The starting design is a 76-residue minibinder with a helix and several strands, and it has no reliably predicted placement on its target, a bacterial SMODS domain-containing nucleotidyltransferase. All structures and outcomes here come from computation, so real binding may differ.

Target: MSKRYGRITKALNQYFYNLDSKTANSLQVGSYGRFTGIRGISDLDMLYFLPATAWPRFRDRQSYLLQVVKTEIKKTFKNTDIRGDGQVVVVKFKNQEVEVVPVFSNEDGTFTYPDT

Starting design: MPEPKEVLTKIVIGRDKDGIPSVRVDIEELEENGEWRVAIGAKQNLNAQQVPLAEPIAELVARILLRKYERYVASQ

This is the structural model for those sequences.
Amino acid sequence: MSKRYGRITKALNQYFYNLDSKTANSLQVGSYGRFTGIRGISDLDMLYFLPATAWPRFRDRQSYLLQVVKTEIKKTFKNTDIRGDGQVVVVKFKNQEVEVVPVFSNEDGTFTYPDT
Amino acid sequence: MPEPKEVLTKIVIGRDKDGIPSVRVDIEELEENGEWRVAIGAKQNLNAQQVPLAEPIAELVARILLRKYERYVASQ
């Protein structure tokens, strides 16, 4: 797992869980296939699982959720272009883009995510 | 104008060749020769806490891949 994924995870864990962890609550998703490495299409993605207690703050406020996630990642990567894009936060490193997909863990073991 | 390709999403949950619990998701296109070919895919190993969540995790991975596939098609 690259240092960049760990630093993103730690920033979000600090904010949402008050937790010093580079690995908890996230899942790295690497893709393969015919169009990997295409400019403007991320080869790498990350799921981030928010605490259920955050749901009342963000329900029906998907743009606000993405802005909060962007803001917290930006605290660690101050000189990196970070933007919300529909359902994800895109972190644009020099030679790599990471798409961060925030999802909520429901009490019944399912997940809720910003886009349906 | 180009013909849309037939697409299939294939999800495999289970142990891989090394015995590690995993999820594999492939989005396949039907080629002119009648064979399915992976356009984009992902494999994700699962830790012990994630194994009971394999199905919902696979669904999230599939949504990520479909988003990427649709962006690729739109960029053509």
């Amino acid at each position: 797992m690259s240092k960049r994924y760990g630093r993103i995870t730690k920033a979000l864990n600090q904010y949402f869980y008050n937790l010093d962890s580079k690995t908890a609550n996230s899942l790295q998703v690497g893709s393969y296939g015919r169009f990997t490495g295409i400019r403007g299409i991320s080869d790498l993605d990350m799921l981030y699982f928010l605490p259920a207690t955050a749901w009342p703050r963000f329900r029906d406020r998907q743009s606000y959720l993405l802005q909060v996630v962007k803001t917290e990642i930006k605290k660690t990567f101050k000189n990196t272009d970070i933007r919300g894009d529909g359902q994800v936060v895109v972190v644009k490193f020099k030679n790599q883009e990471v798409e961060v997909v925030p999802v909520f863990s429901n009490e019944d073991g399912t997940f809720t995510y910003p886009d349906t | 104008m180009p013909e849309p390709k037939e697409v299939l999403t294939k999800i495999v949950i289970g142990r891989d060749k090394d015995g590690i619990p995993s999820v594999r998701v492939d989005i396949e296109e039907l080629e002119e020769n009648g064979e399915w070919r992976v356009a984009i895919g992902a494999k994700q190993n699962l830790n012990a806490q994630q194994v009971p969540l394999a199905e919902p995790i696979a669904e999230l991975v599939a949504r990520i891949l479909l988003r990427k596939y649709e962006r690729y098609v739109a960029s053509q």

Each candidate is made from the working design, the best so far, and compared with it. Residues belong to the binder unless marked as the target's.

## Candidate 1

In the model, do I40K and I57L tighten or loosen the complex?

They loosen it. The replacements add a positive charge to strand 3 and reshape a hydrophobic side chain on the helix. Neither version docks convincingly, so contacts cannot explain the result, and the starting design stays.

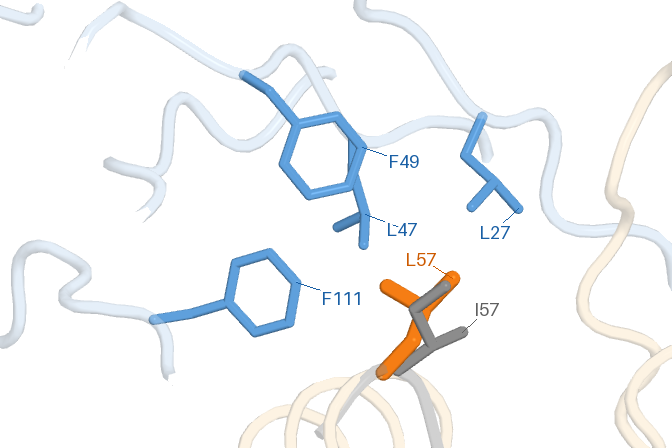
I57L near the target's L27, L47, F49 and F111, with the old side chain gray, the new one orange and target residues blue. Only one of the repeated predictions is pictured each time, with dashes for its possible hydrogen bonds; the text follows the consensus of the predictions, so the two can differ.

## Candidate 2

Is the G41H, V61F variant predicted to be a better binder?

No, it is predicted to bind worse. Bulky rings go into strand 3 and the helix, but the placement remains too uncertain to say why they fare poorly. Both are dropped.

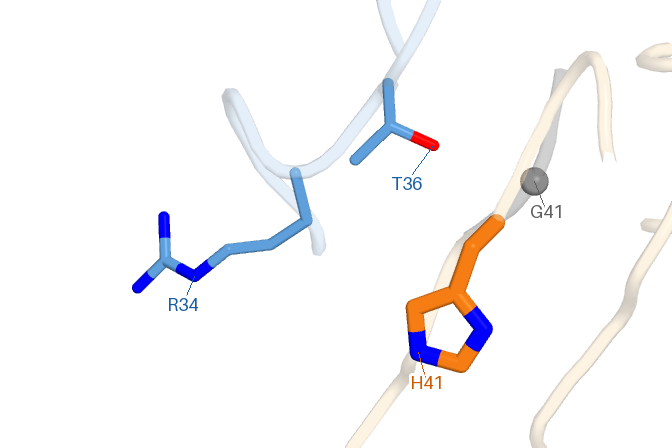
G41H near the target's R34 and T36, with the old binder laid onto the new pose.

## Candidate 3

What is the predicted outcome of V23F and R24K?

Binding is predicted to improve, and the binder now settles into a definite position. On strand 2, F23 grazes the target's L27 and V29, while K24 rests against the target's Y32. Lysine's long carbon chain can lie along an aromatic ring, though either replacement could be responsible. Both are carried forward.

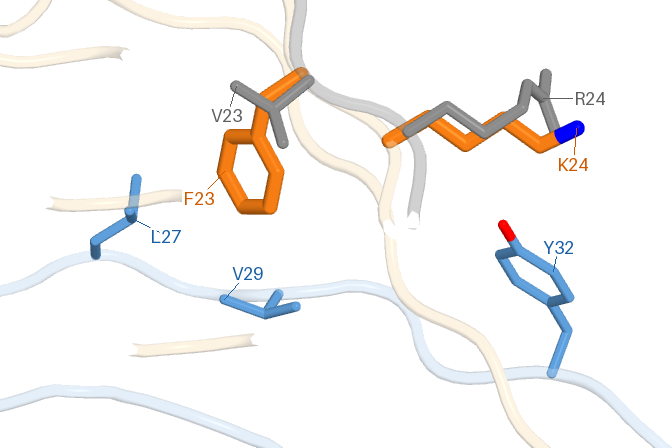
R24K and V23F with the target's L27, V29 and Y32.

## Candidate 4

Does the D26E, A42S variant gain or lose predicted affinity?

It loses affinity in the model. On strand 2, E26 keeps aspartate's hydrogen bond and packing with the target's Y32. On strand 3, A42 only brushed the target's loop from V29 to Y32, whereas S42 hydrogen-bonds to the backbone of the target's G30.

Neighbouring K43, however, loses its own backbone bond to that glycine and its contact with the target's Y32. Q44 trades packing against the target's L27 for a bond to the target's Q28 backbone. Serine may be disturbing how the strand lies, and the pair is dropped.

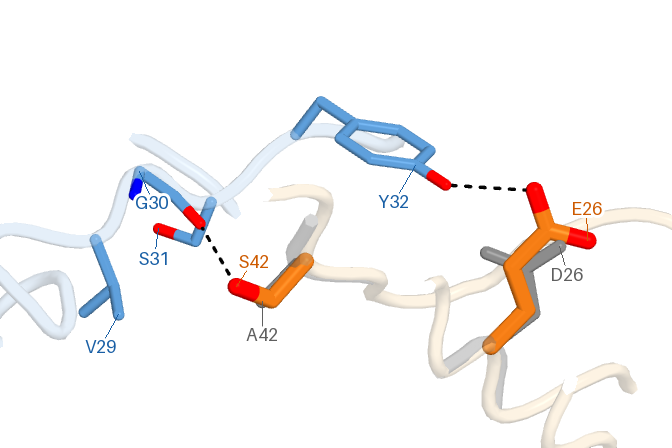
A42S and D26E with the target's V29, G30, S31 and Y32.

## Candidate 5

Do F23Q, G41A and R63K tighten or loosen the modelled complex?

They loosen it greatly, and the binder no longer has a dependable placement. Previously, F23 lightly touched the target's L27 and V29, G41 paired with the backbone of the target's Y32, and R63 on the helix bonded to the target's F111 backbone and leaned on its Y113. The loss cannot be assigned to any one replacement, and none is kept.

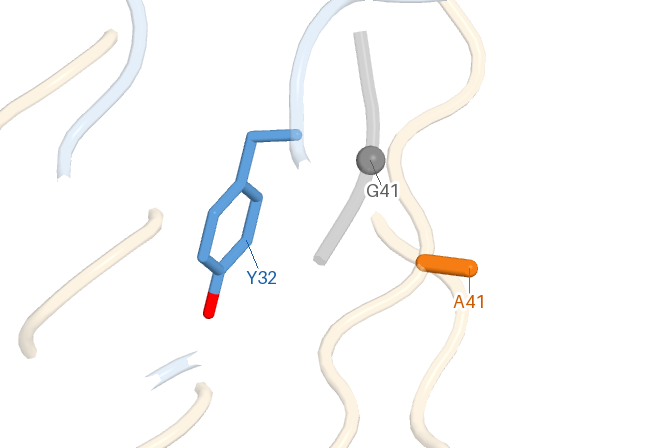
G41A beside the target's Y32.

## Candidate 6

Would you expect the A42K, K43R variant to bind better?

It is predicted to bind worse, with no clear docked position. A42 sat close to the target's V29 to Y32, and K43 bonded to the target's G30 through its backbone. Since serine at 42 also accompanied a decline, this spot may prefer a small nonpolar residue, although neither change is tested alone. The working design stays.

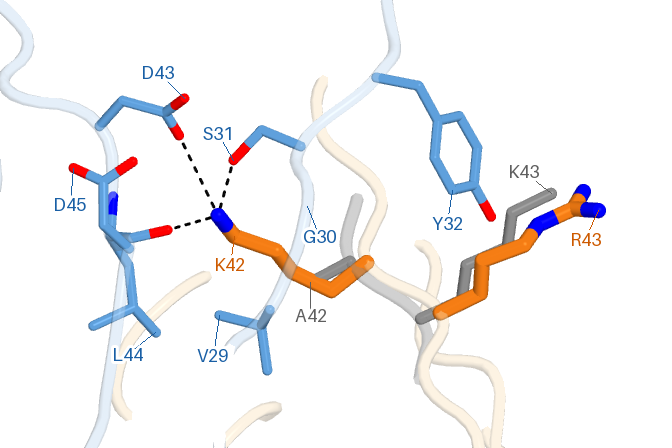
A42K and K43R with the target's V29 to Y32 and D43 to D45.

## Candidate 7

How is binding predicted to respond to D26E and R63L?

It is about unchanged in the model. E26 again preserves the contacts with the target's Y32. L63 gives up arginine's bond to the target's F111 backbone and only skims its Y113, suggesting that this bond is dispensable. The tolerance of D26E also points toward A42S as the likelier problem in candidate 4. Neither replacement is kept.

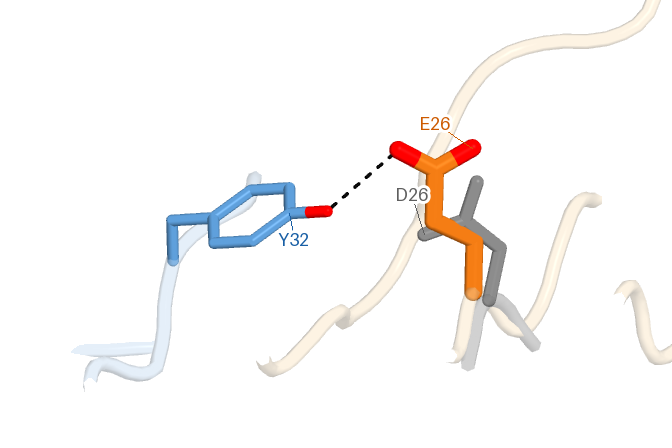
D26E beside the target's Y32.

## Candidate 8

With Q44V, I57L and R67K, is affinity predicted to rise or fall?

Predicted affinity rises. On strand 3, V44 keeps glutamine's contacts with the target's L27 and V29 but leaves its Q28. Valine suits both a strand and these nonpolar neighbours. On the helix, L57 shifts from the target's L27 to its F49 while staying against its F111. K67 retains the salt bridge to the target's D115 but lets go of its Q87 and Y113.

L60 and I64 also gain contact with the target's F49 and L47, respectively. Better hydrophobic packing is a plausible explanation, and all three replacements are carried forward.

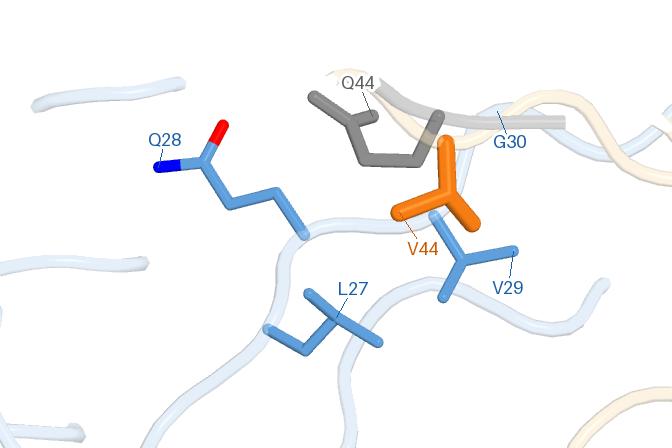
Q44V with the target's L27, Q28, V29 and G30.

## Candidate 9

Do L65F, K67D and Y72A make the computed complex tighter or looser?

Neither; it is about the same. Along the helix, F65 meets the target's L44 as leucine did, and D67 exchanges the salt bridge to the target's D115 for contact with its Y113. A72 still touches the target's I41 but no longer reaches its F35 and G40. K43's backbone bond to the target's G30 also disappears. The contacts do not explain why these losses cost so little, and the working design stays.

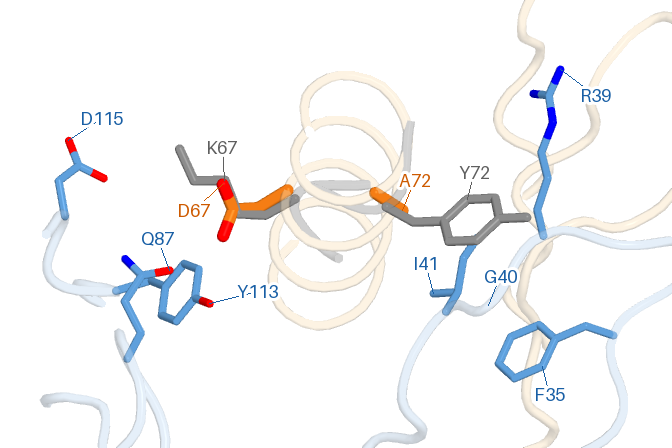
Y72A and K67D with the target's F35, R39, G40, I41, Q87, Y113 and D115.

## Candidate 10

Do I40L, L46A and K68R make a better binder in the model?

No, predicted binding is far worse. On strand 3, L40 leaves the target's I41 and only grazes its Y32 and T36, while A46, like leucine, hardly meets the target's L27. On the helix, R68 keeps the salt bridge to the target's E99 and the bond to its S42 backbone, but loses the bond to that serine's side chain and the contact with its I41.

L60 and I64 also withdraw from the target's L47, and L60 from its F49. Looser packing of both strand and helix may explain the decline. None of the three is kept.

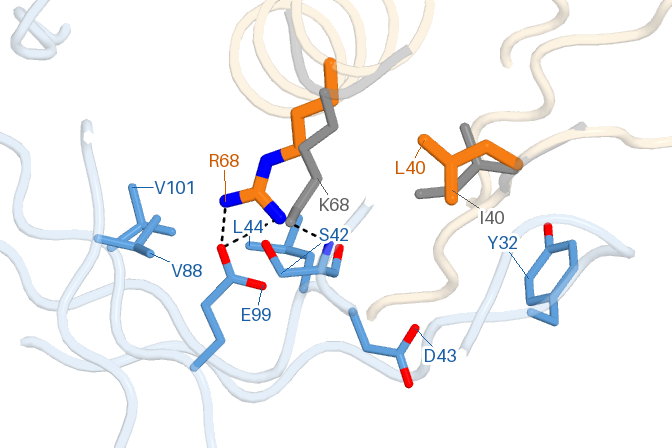
K68R and I40L with the target's Y32, S42, D43, L44, V88, E99 and V101.

## Candidate 11

What does the model predict for binding with A39Y and G41H?

Predicted binding is essentially unchanged. On strand 3, Y39 bonds to the backbone of the target's R34, where alanine bonded to and rested on its F35. H41 keeps the backbone pairing with the target's Y32 and adds side-chain contact. Position 41 can evidently hold more than glycine here, perhaps because the pairing runs through the main chain. The pair is not adopted.

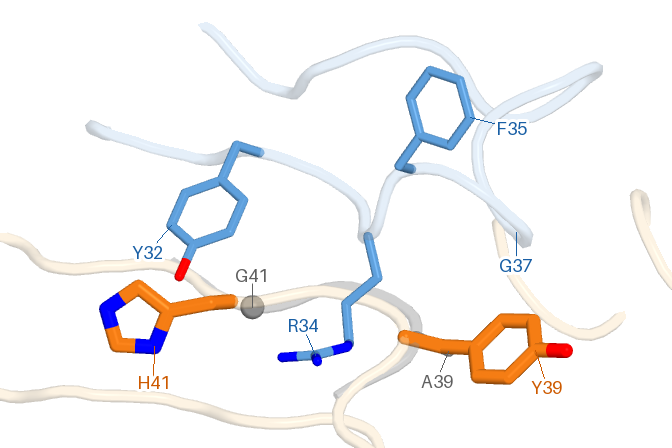
A39Y and G41H with the target's Y32, R34, F35 and G37.

## Candidate 12

Does the V61L, R63K variant gain or lose computed affinity?

Neither; computed affinity is about level. Both helix positions make only glancing contacts, with 61 moving from the target's L44 and L47 to its V29 and L44, and 63 staying near its Y113. L60 and I64 lose some packing without evident cost. These conservative replacements seem tolerated but are not kept.

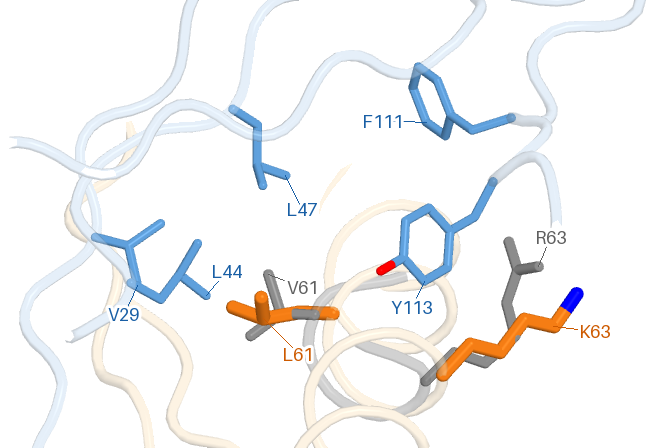
V61L and R63K with the target's V29, L44, L47, F111 and Y113.

## Candidate 13

In the model, do E29K and L60E tighten or loosen the complex?

They tighten it. On strand 2, E29 had a salt bridge to the target's R34 and contact with its F35, whereas K29 makes no lasting contact. On the helix, L60 lay against the target's L47, F49, V103, F111 and Y113. E60 keeps only F111 and Y113 of these, and adds a hydrogen bond to the tyrosine.

Glutamate may suit this spot because its carbon chain can rest on the rings while its carboxylate accepts a bond from the hydroxyl. R63 and K67 also gain bonds to the target's Y113 and Q87, respectively, although K67 loses its salt bridge. Both replacements are carried forward, with their separate shares unknown.

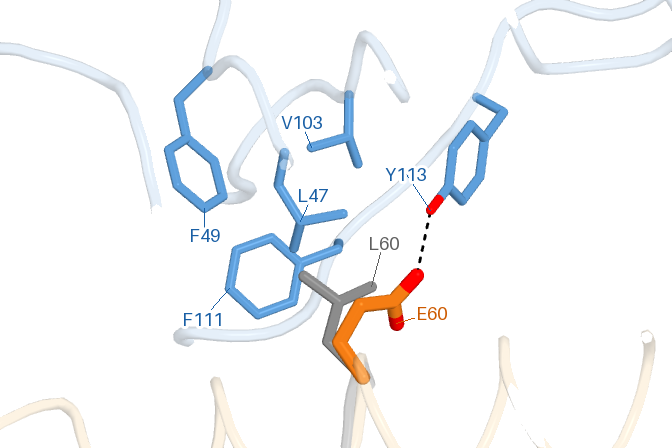
L60E with the target's L47, F49, V103, F111 and Y113.

## Candidate 14

Is the R37E, K67R variant expected to bind better?

No, it is expected to bind about equally. Position 37 on strand 3 has no stable contact with either charge, and R67 bonds to the target's Q87 just as lysine did. R63 loses its bond to the target's Y113, again suggesting that position 63 matters little. The working design stays.

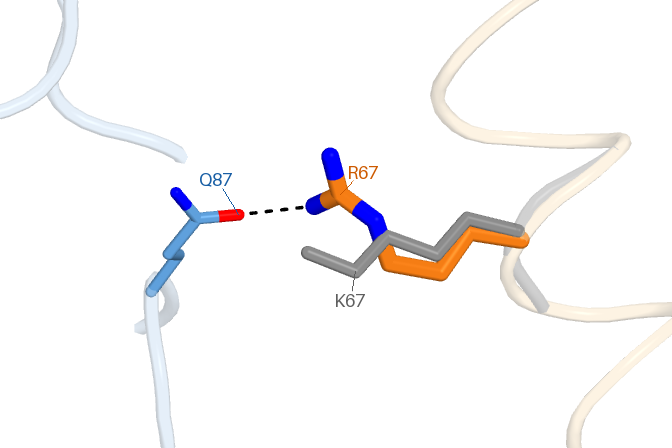
K67R beside the target's Q87.

## Candidate 15

What is the computed effect of D26S and I40K on binding?

Computed binding improves. S26 stays against the target's Y32 but loses aspartate's hydrogen bond. I40 had only brushed the target's Y32, G33, F35 and T36. K40 lies along the target's I41 and D43, bonding to the backbone of the first and forming a salt bridge with the second. Nearby, A39 gains a backbone bond to the target's I38.

A long, positive side chain plausibly suits this acidic spot, though D26S may contribute. Both are carried forward. I40K and I57L, unhelpful together in candidate 1, are now both in the working design, so their value seems to depend on the surrounding sequence.

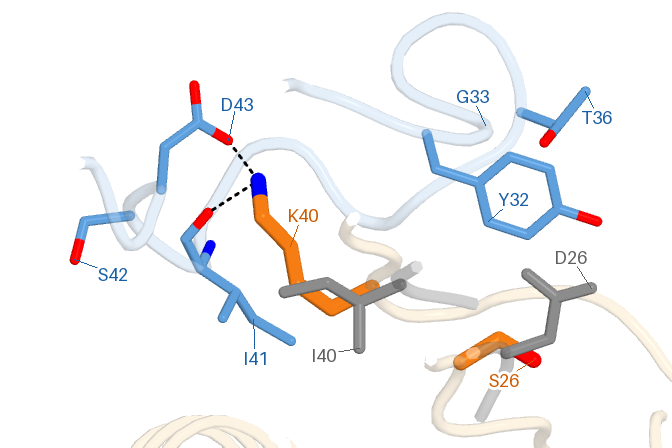
I40K and D26S with the target's Y32, G33, T36, I41, S42 and D43.

## Candidate 16

Do E60L and K68R raise or lower predicted affinity?

They lower predicted affinity. L60 regains the target's L47, F49 and V103 but loses its Y113, including the hydrogen bond. R68 keeps the salt bridge to the target's E99 and the bonds to its S42, and adds a bond to its D43 backbone, but no longer lies against the serine.

The result fits a preference for glutamate at 60, as in candidate 13, or for lysine at 68, as in candidate 10. It cannot separate the two, and both replacements are dropped.

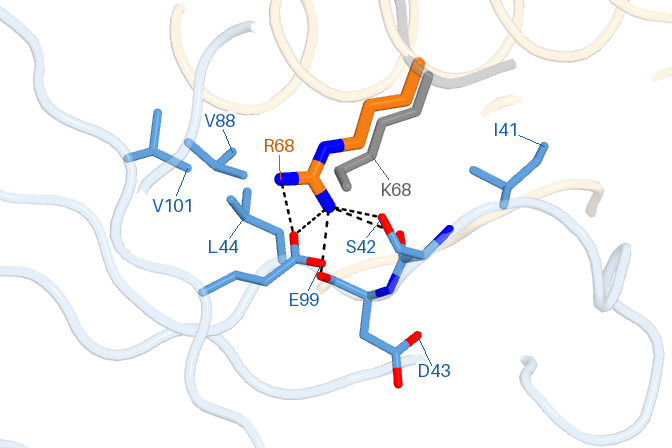
K68R with the target's I41, S42, D43, L44, V88, E99 and V101.

## Candidate 17

Is the modelled complex tighter or looser with K67L and K68E?

It is much looser. L67, like lysine, hardly touches the target's Q87. E68 loses all of lysine's contacts with the target's S42 and L44, and puts a negative charge beside the target's E99 where a salt bridge had been. A39 also detaches from the target's I38. Since position 67 has accepted varied residues, repulsion at 68 is the likelier cause. Neither replacement is kept.

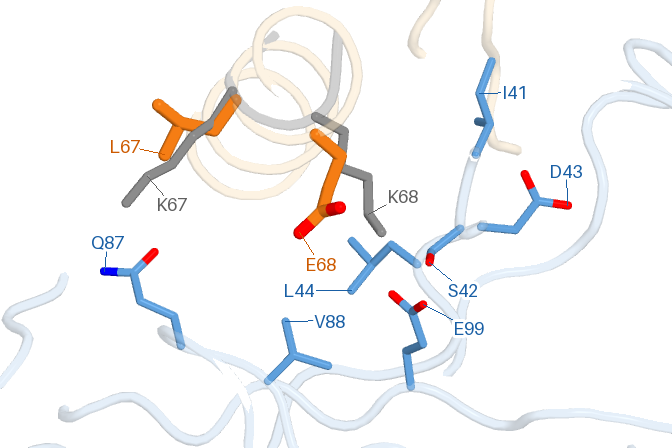
K68E and K67L with the target's I41, S42, D43, L44, Q87, V88 and E99.

## What the target wants

The best design overall is candidate 15, which carries V23F, R24K, D26S, E29K, I40K, Q44V, I57L, L60E and R67K. It is predicted to bind far better than the start, with a confidently modelled interface.

Final design: MPEPKEVLTKIVIGRDKDGIPSFKVSIEKLEENGEWRVAKGAKVNLNAQQVPLAEPLAEEVARILLKKYERYVASQ

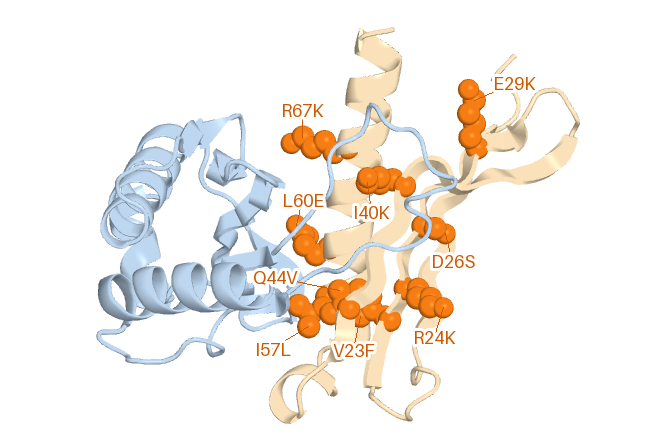
The whole final complex, with the target pale blue, the binder pale orange and side chains that differ from the start as orange spheres.

The predictions favor a strand 3 that pairs through its backbone at 39, 41 and 43 with the target's I38, Y32 and G30. On that strand they favor lysine at 40 for the target's D43, alanine at 42, and valine at 44 for the target's L27 and V29. From strand 2, K24 and S26 rest against the target's Y32.

On the helix, they favor lysine at 68 for the target's S42 and E99, and glutamate at 60 for its Y113. Hydrophobic residues supply the packing, with L57 against the target's L27, F49 and F111, and V61 and I64 against its L44. Y69 and Y72 cover the target's I41, although 72 appears able to shrink. Positions 37, 63 and 67 look permissive.

Because replacements always come in groups, these preferences remain inferences. The predictions argue most clearly against a negative charge at 68, and more tentatively against arginine there, a return to leucine at 60, or a larger, polar residue at 42.